Designing a minibinder for a Cyclobacterium DUF3575 protein

Our target is a DUF3575 domain-containing protein from Cyclobacterium. The site lies mostly on strands, with hydrophobic side chains alongside a few acidic ones.

Here is the target, possibly one domain of the full protein: MAQGEFSKINTYASIGAVPGLEALMNVEILINDGGYLTWYGRAGLGYSGIILAEGGPGVLAAMTLLTGKKNHHLELNGGAFVGYDNYHDDTFVLPSLDLGYRFQKPSGGILFKVKAGILGLGLGLGYSF

And here is our 74-residue starting binder: SIADYIKNSISIITIKVEHVKEKRKLKKELKENPEKAKEIKKKLADLQIATNIKMVEAGIKQMLLAIEIVLENQ

The two are predicted to dock like this:
């Protein structure tokens, strides 16, 4: 029986802008919650890019780190987005790195977050199972 | 400050715009000189690595600037 300290699966939509653009559907799967830090593996699907440079549909693979054991968390996210830019007819790779605040009850429920980083100033809203 | 956040955002845009320009030049060179494919693909890989390092460095600065803005407004 899992101890249930943290939800095993999170889903959320995320949007962001400046300097990047982001519109993703995300899933996070719990990797470890045994210490002060909680680790999720993250996969995203949607659109991302850097304003004026390149952007397009693609996928994000990342890790999410949360601090704290209650409802309020400092969040660090790092990974990469791989997408296709129709204007340039080319595949591109974009590093993803951001820091933010997340509201997430350990027992589950509504999840929301704000963040800032390479892909922009952004928001997320979803559900923690 | 907010002004510094905007300046760093412009830097991130500039880094990637320059990356796209150079990548397009190398891909055109690859199309025109297929016999040099190994050499040119190496240059493309090196370009991606160099750009990613610059982007990560600017991203760390962006996160620090965001923290600074929050602390200035408490």
């Amino acid at each position: 029986m899992a101890q249930g300290e943290f939800s095993k699966i999170n889903t959320y939509a995320s949007i962001g802008a400046v300097p990047g653009l982001e519109a993703l559907m995300n899933v996070e799967i719990l990797i470890n919650d045994g210490g002060y830090l909680t680790w999720y593996g993250r996969a995203g699907l949607g659109y991302s890019g850097i304003i004026l440079a390149e952007g397009g549909p693609g996928v994000l693979a990342a890790m999410t780190l949360l601090t704290g054991k209650k409802n309020h968390h400092l969040e660090l996210n790092g990974g990469a987005f791989v997408g296709y830019d129709n204007y340039h007819d080319d595949t591109f790779v974009l590093p993803s790195l951001d820091l933010g605040y997340r509201f997430q009850k350990p027992s589950g429920g509504i999840l929301f977050k704000v963040k800032a980083g390479i892909l922009g100033l952004g928001l997320g809203l979803g559900y923690s199972f | 400050s907010i002004a510094d956040y905007i300046k760093n955002s412009i830097s991130i845009i500039t880094i990637k715009v320059e990356h796209v320009k150079e990548k397009r030049k190398l891909k055109k060179e690859l199309k025109e000189n297929p016999e040099k494919a190994k050499e040119i693909k190496k240059k493309l890989a090196d370009l991606q690595i160099a750009t990613n390092i610059k982007m990560v460095e600017a991203g760390i600065k962006q996160m620090l600037l965001a923290i600074e803005i929050v602390l200035e407004n408490q």

The binder's first helix runs from target P19, past I50, to the acidic E54 and D90. Its second helix covers target P95, L97 and L99. We compare each mutant with the parent, the best design so far. Every structure and outcome here is computed, with no measured affinity behind it.

1. We begin with S9Q+K16Q+H19Y, in the first helix. S9 rests on target P19, H19 grazes target E54, and K16 packs against target I50 and A53, salt-bridges to E54 and hydrogen-bonds to the V93 backbone. The short version: likely much worse binding. The mutant has no reliable placement on the target, so we cannot trace the damage to one substitution.

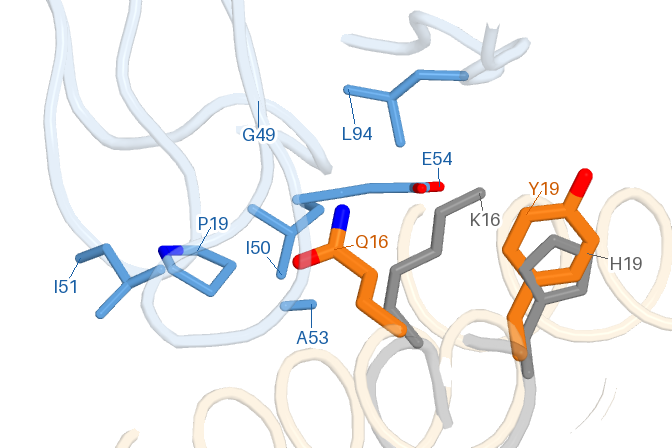
K16Q and H19Y are overlaid on the parent's pose near target I50 and E54, with old side chains gray, new ones orange and target residues blue. In every panel, a dashed line is a polar contact in that particular model; the discussion ignores those that don't recur across predictions.

2. Next is I13M+M55Q. I13 touches target P19, I51 and L52, while M55, in the second helix, lies against target I50 and P95. If this pair goes ahead, the parent is predicted to remain the better binder. M13 trades target L52 for I50, and Q55 only brushes target P95 and I118. Thinner packing may be the cost in this setting, though neither substitution is tested alone.

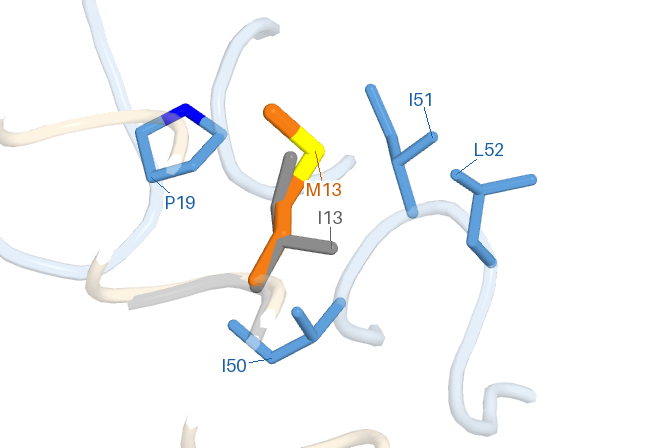
I13M is shown among target P19, I50, I51 and L52.

3. Now take V20Y+I60M. V20 sits against target A53, E54 and H88, and I60, in the second helix, just reaches target L97. Applied to the parent, these substitutions strongly disfavor predicted binding. Y20 hydrogen-bonds to target E54 and M60 packs against L97, but binder I13 and V17 lose target L52, and K23 loses its bridge to target E54. The bulky ring may displace the first helix.

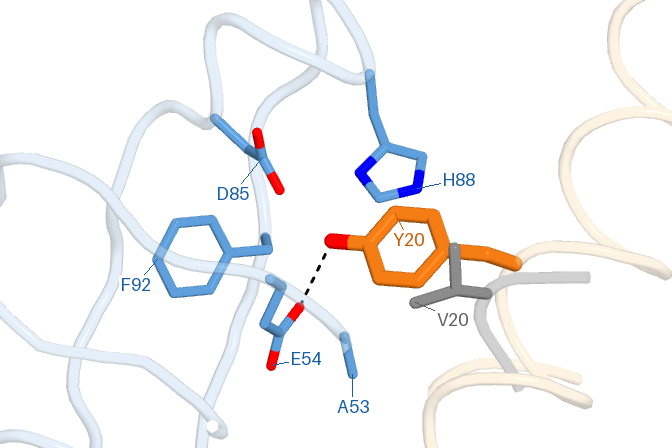
V20Y appears beside target A53, E54 and H88.

4. I13V+I60V trims a carbon from each of two isoleucines, one touching target P19, I51 and L52, the other skimming L97. On the matter of this pair, modelled binding suffers. V13 keeps only target L52, while V60 still skims L97. Valine is probably too short to span the target's loop residues from position 13.

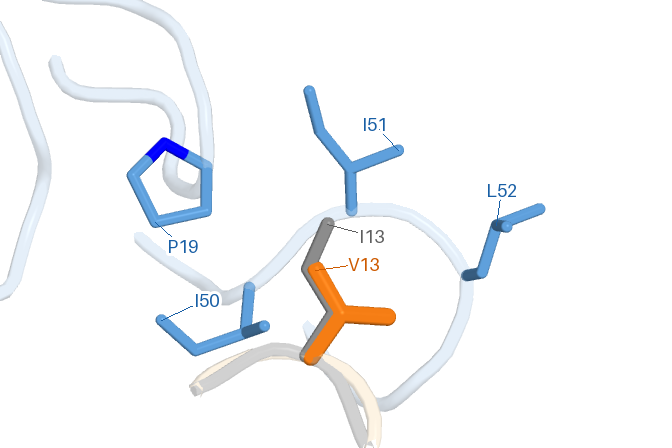
I13V is drawn with target P19, I50, I51 and L52.

5. Q48N+I60L changes two second-helix residues that lightly touch target V93 and L97, respectively. In short, binding is likely worse. Neither new residue holds a contact, and binder K16 loses its hydrogen bond to the target backbone. Even light contacts may help position the helices.

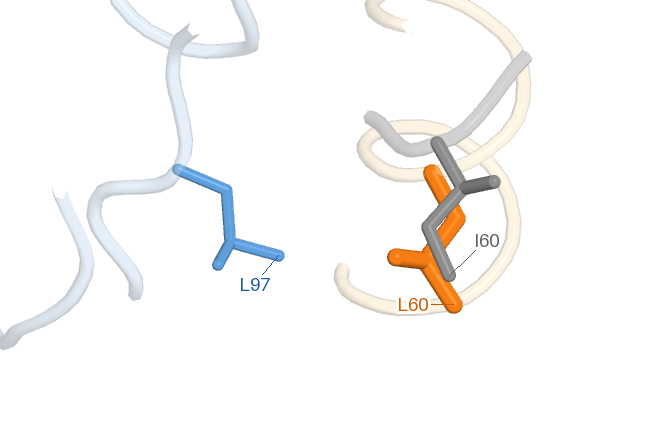
I60L is shown next to target L97.

6. Consider K23A+Q48T. K23, in the first helix, bridges to target E54 and D90, and Q48 grazes target V93. If these go ahead, we expect the parent to bind better. Both positions lose steady contact, binder K16 loses its backbone hydrogen bond, and K27 packs less on target D90. Removing a positive charge between two carboxylates is a plausible cause.

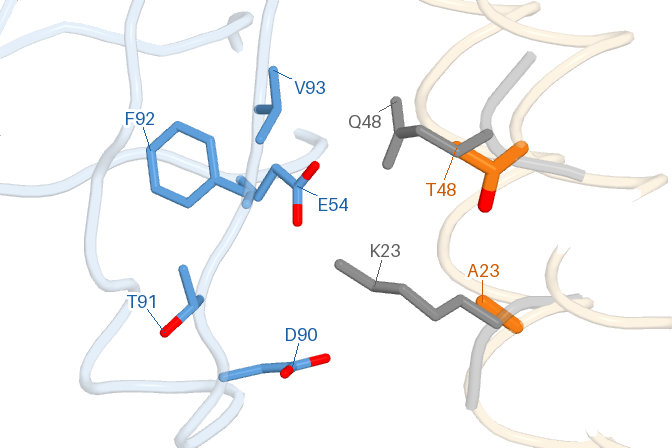
K23A and Q48T appear with target E54, D90 and V93.

7. In V20E+K27D+A66P, V20 starts against target A53, E54 and H88, K27 pairs with target D90, and A66 brushes target A116. Applied to the parent, the trio is computed to disfavor binding. E20 now sits near target E54 and D27 near target D90, so like charges probably repel. P66 packs against target A116, although proline may also strain the second helix.

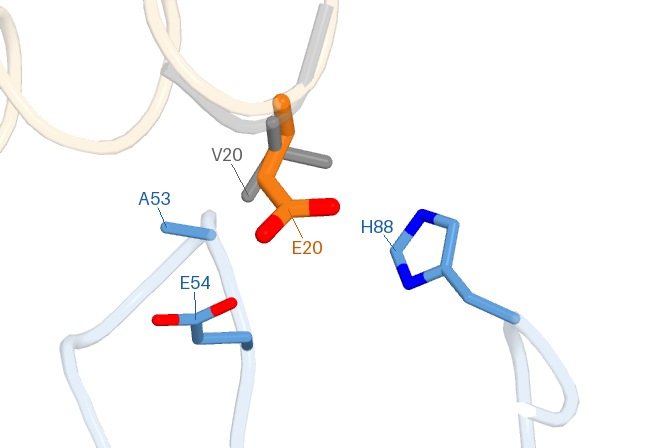
V20E is drawn beside target A53, E54 and H88.

8. We turn to I13M+K16Q+I67V. I13 touches target P19, I51 and L52, K16 bridges to target E54 and bonds to the V93 backbone, and I67 leans on target L99. On this combination, predicted binding improves, and it becomes the parent. M13 meets target P19, I50 and I51, Q16 packs against target I50 and L94, and V67 hardly reaches L99. Packing around target I50 may outweigh the lost salt bridge. I13M and K16Q each appeared in a losing mutant, so the accompanying substitutions seem to matter.

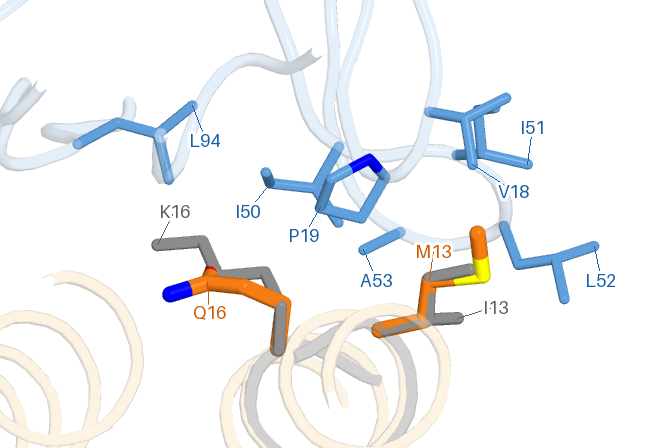
K16Q and I13M are shown with target P19, I50, I51 and L94.

9. Now comes E18D+Q62E. Binder E18 has no lasting target contact, and Q62, in the second helix, rests on target G117. The short version is likely better binding, so both carry forward. D18 stays off the target, E62 lightly touches target P19 and G117, and binder V17 regains a contact with target A53 that the previous step lost. These contacts don't clearly explain the gain.

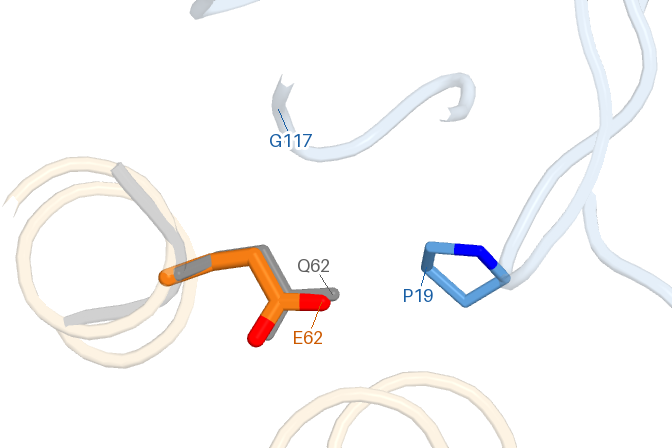
Q62E appears near target P19 and G117.

10. S9F+V20N replaces the serine on target P19 and the valine on target A53, E54 and H88. If the pair goes ahead, the parent is expected to be the far better binder. No dependable pose emerges. Phenylalanine may crowd the target's loop, or polar asparagine may be a poor substitute for valine's compact hydrophobic surface.

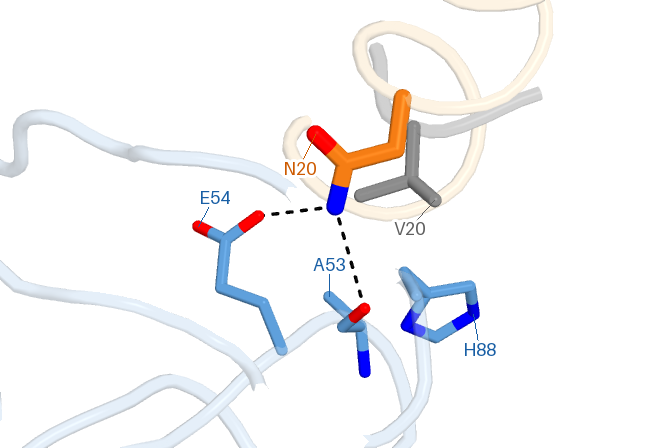
V20N is shown with target A53, E54 and H88.

11. With M13F+V20K, we change the methionine on target P19, I50 and I51, plus that same valine. Applied to the parent, this heavily disfavors modelled binding. The binder cannot be placed with confidence. A rigid ring may fit poorly where methionine can bend, and lysine offers no rescue despite the nearby target E54.

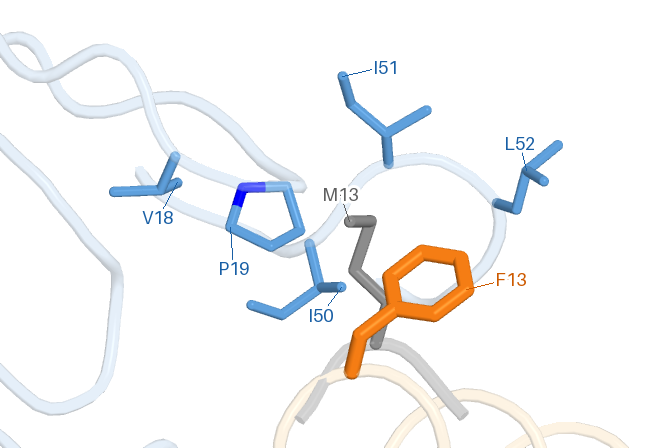
M13F is drawn among target P19, I50 and I51.

12. Next, S9P+K23Q+Q48N. S9 contacts target P19, K23 pairs with target E54 and D90, and Q48 skims target V93. As for these three, predicted binding suffers badly. We have no trustworthy contacts to read, but proline could disrupt the first helix, and neutral glutamine cannot form lysine's salt bridges.

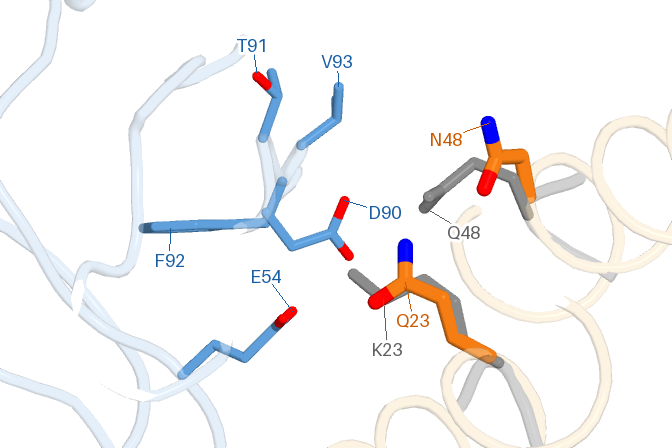
K23Q and Q48N are overlaid on the parent's pose near target E54, D90 and V93.

13. N52S+M55Q takes us to the second helix. N52 grazes target V93 and P95, and M55 covers target I50, P95 and I118. Put briefly, binding is likely better, and this becomes the parent. S52 brushes target P95 and Q55 packs against it. Meanwhile, binder I12 gains target I118, and Q16 gains packing on target A53 and a hydrogen bond to E54. The pair may let the first helix settle closer. M55Q was in a losing mutant earlier, so we cannot credit it alone.

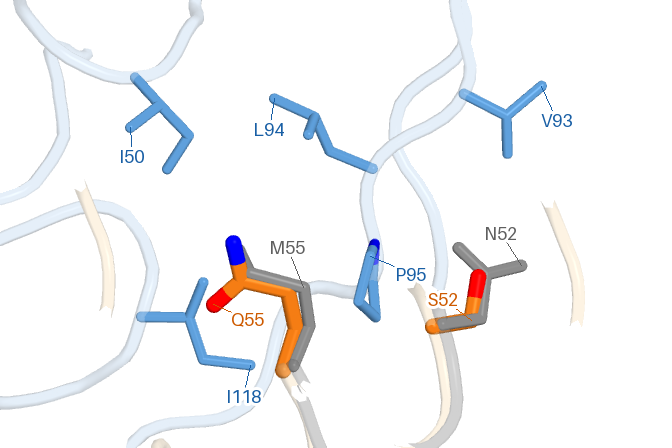
M55Q and N52S appear with target I50, V93, P95 and I118.

14. Take S9N+K23Y+R24P. S9 touches target P19, R24 lies on target H88, and K23 bridges target E54 and D90 while bonding to the T91 backbone. If these go ahead, the parent is predicted to bind far better. No convincing complex forms in the prediction. Lost charge pairing and a proline within the helix are both reasonable suspects.

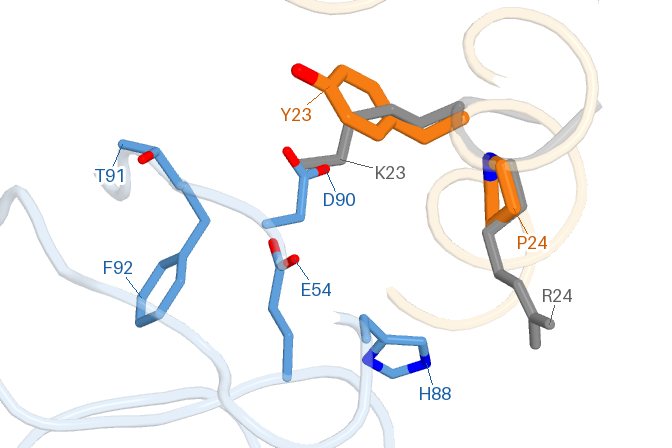
K23Y and R24P are overlaid on the parent's pose beside target E54, H88 and D90.

15. S9Y+K27H alters the serine against target P19 and the lysine paired with target D90. Applied to the parent, it sharply disfavors computed binding. The mutant's position is uncertain. Tyrosine may be too large here, and histidine, being mostly neutral, would pair less well with aspartate.

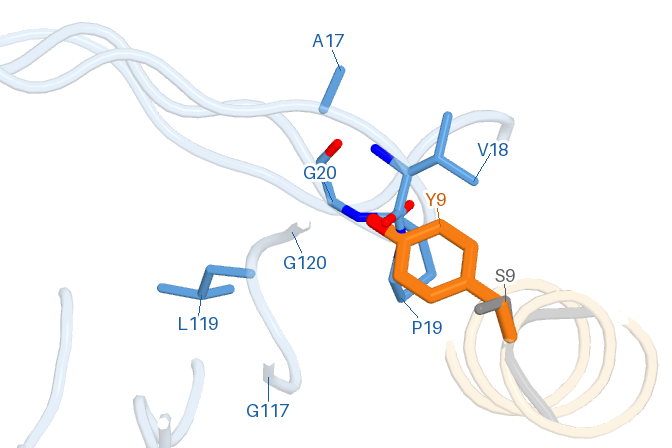
S9Y is overlaid on the parent's pose near target V18, P19 and G117.

16. In M13F+K27Y, the old methionine touches target P19, I50 and I51, and the old lysine bridges to target D90. On the matter of these two aromatics, predicted binding suffers greatly. There is no reliable pose to inspect. Crowding at position 13 would fit both phenylalanine mutants, though the missing charge could also contribute.

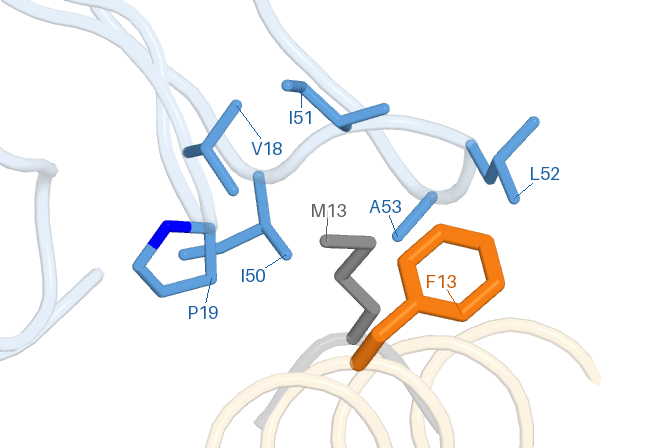
M13F is overlaid on the parent's pose among target P19, I50 and I51.

Our best design is therefore mutant 13, carrying I13M+K16Q+E18D+N52S+M55Q+Q62E+I67V. It is predicted to bind far better than the start, with a confidently modelled interface.

Here is its sequence: SIADYIKNSISIMTIQVDHVKEKRKLKKELKENPEKAKEIKKKLADLQIATSIKQVEAGIKEMLLAVEIVLENQ

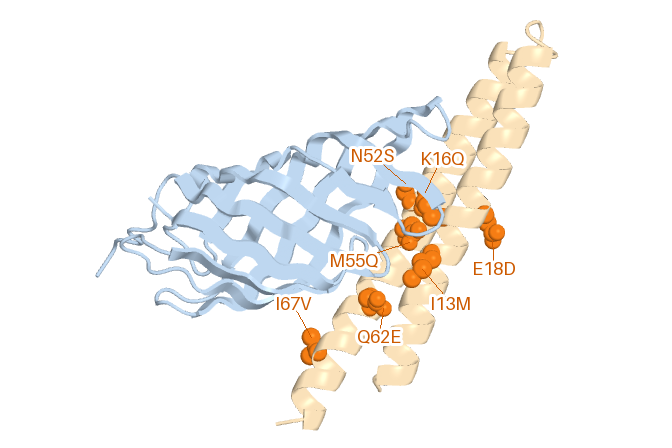
The whole final complex shows the target in pale blue and the binder in pale orange, with side chains that differ from the start as orange spheres.

So what does this target want? Substitutions always came in groups, so each preference is an inference. Along the first helix, the predictions favor a small S9 against target P19, hydrophobic I12, M13 and V17 over the patch formed by target P19 and I50 to A53, and a compact V20. In the best combination, Q16 both packs and hydrogen-bonds to target E54. Farther along, the predictions favor positive charge, with K23 between target E54 and D90, and K27 on D90.

On the second helix, the favored design has Q48 bonding to the target's V93 backbone, a small S52 with Q55 and V56 at target P95, E62 on target G117, and hydrophobic M63 among target L76, L97 and L99. It also keeps I60, since every mutant that changed it fared worse. The predictions argue against aromatic rings at binder positions 9, 13 and 20, acids facing target E54 and D90, loss of the lysine at 23 or 27, and prolines in the helices.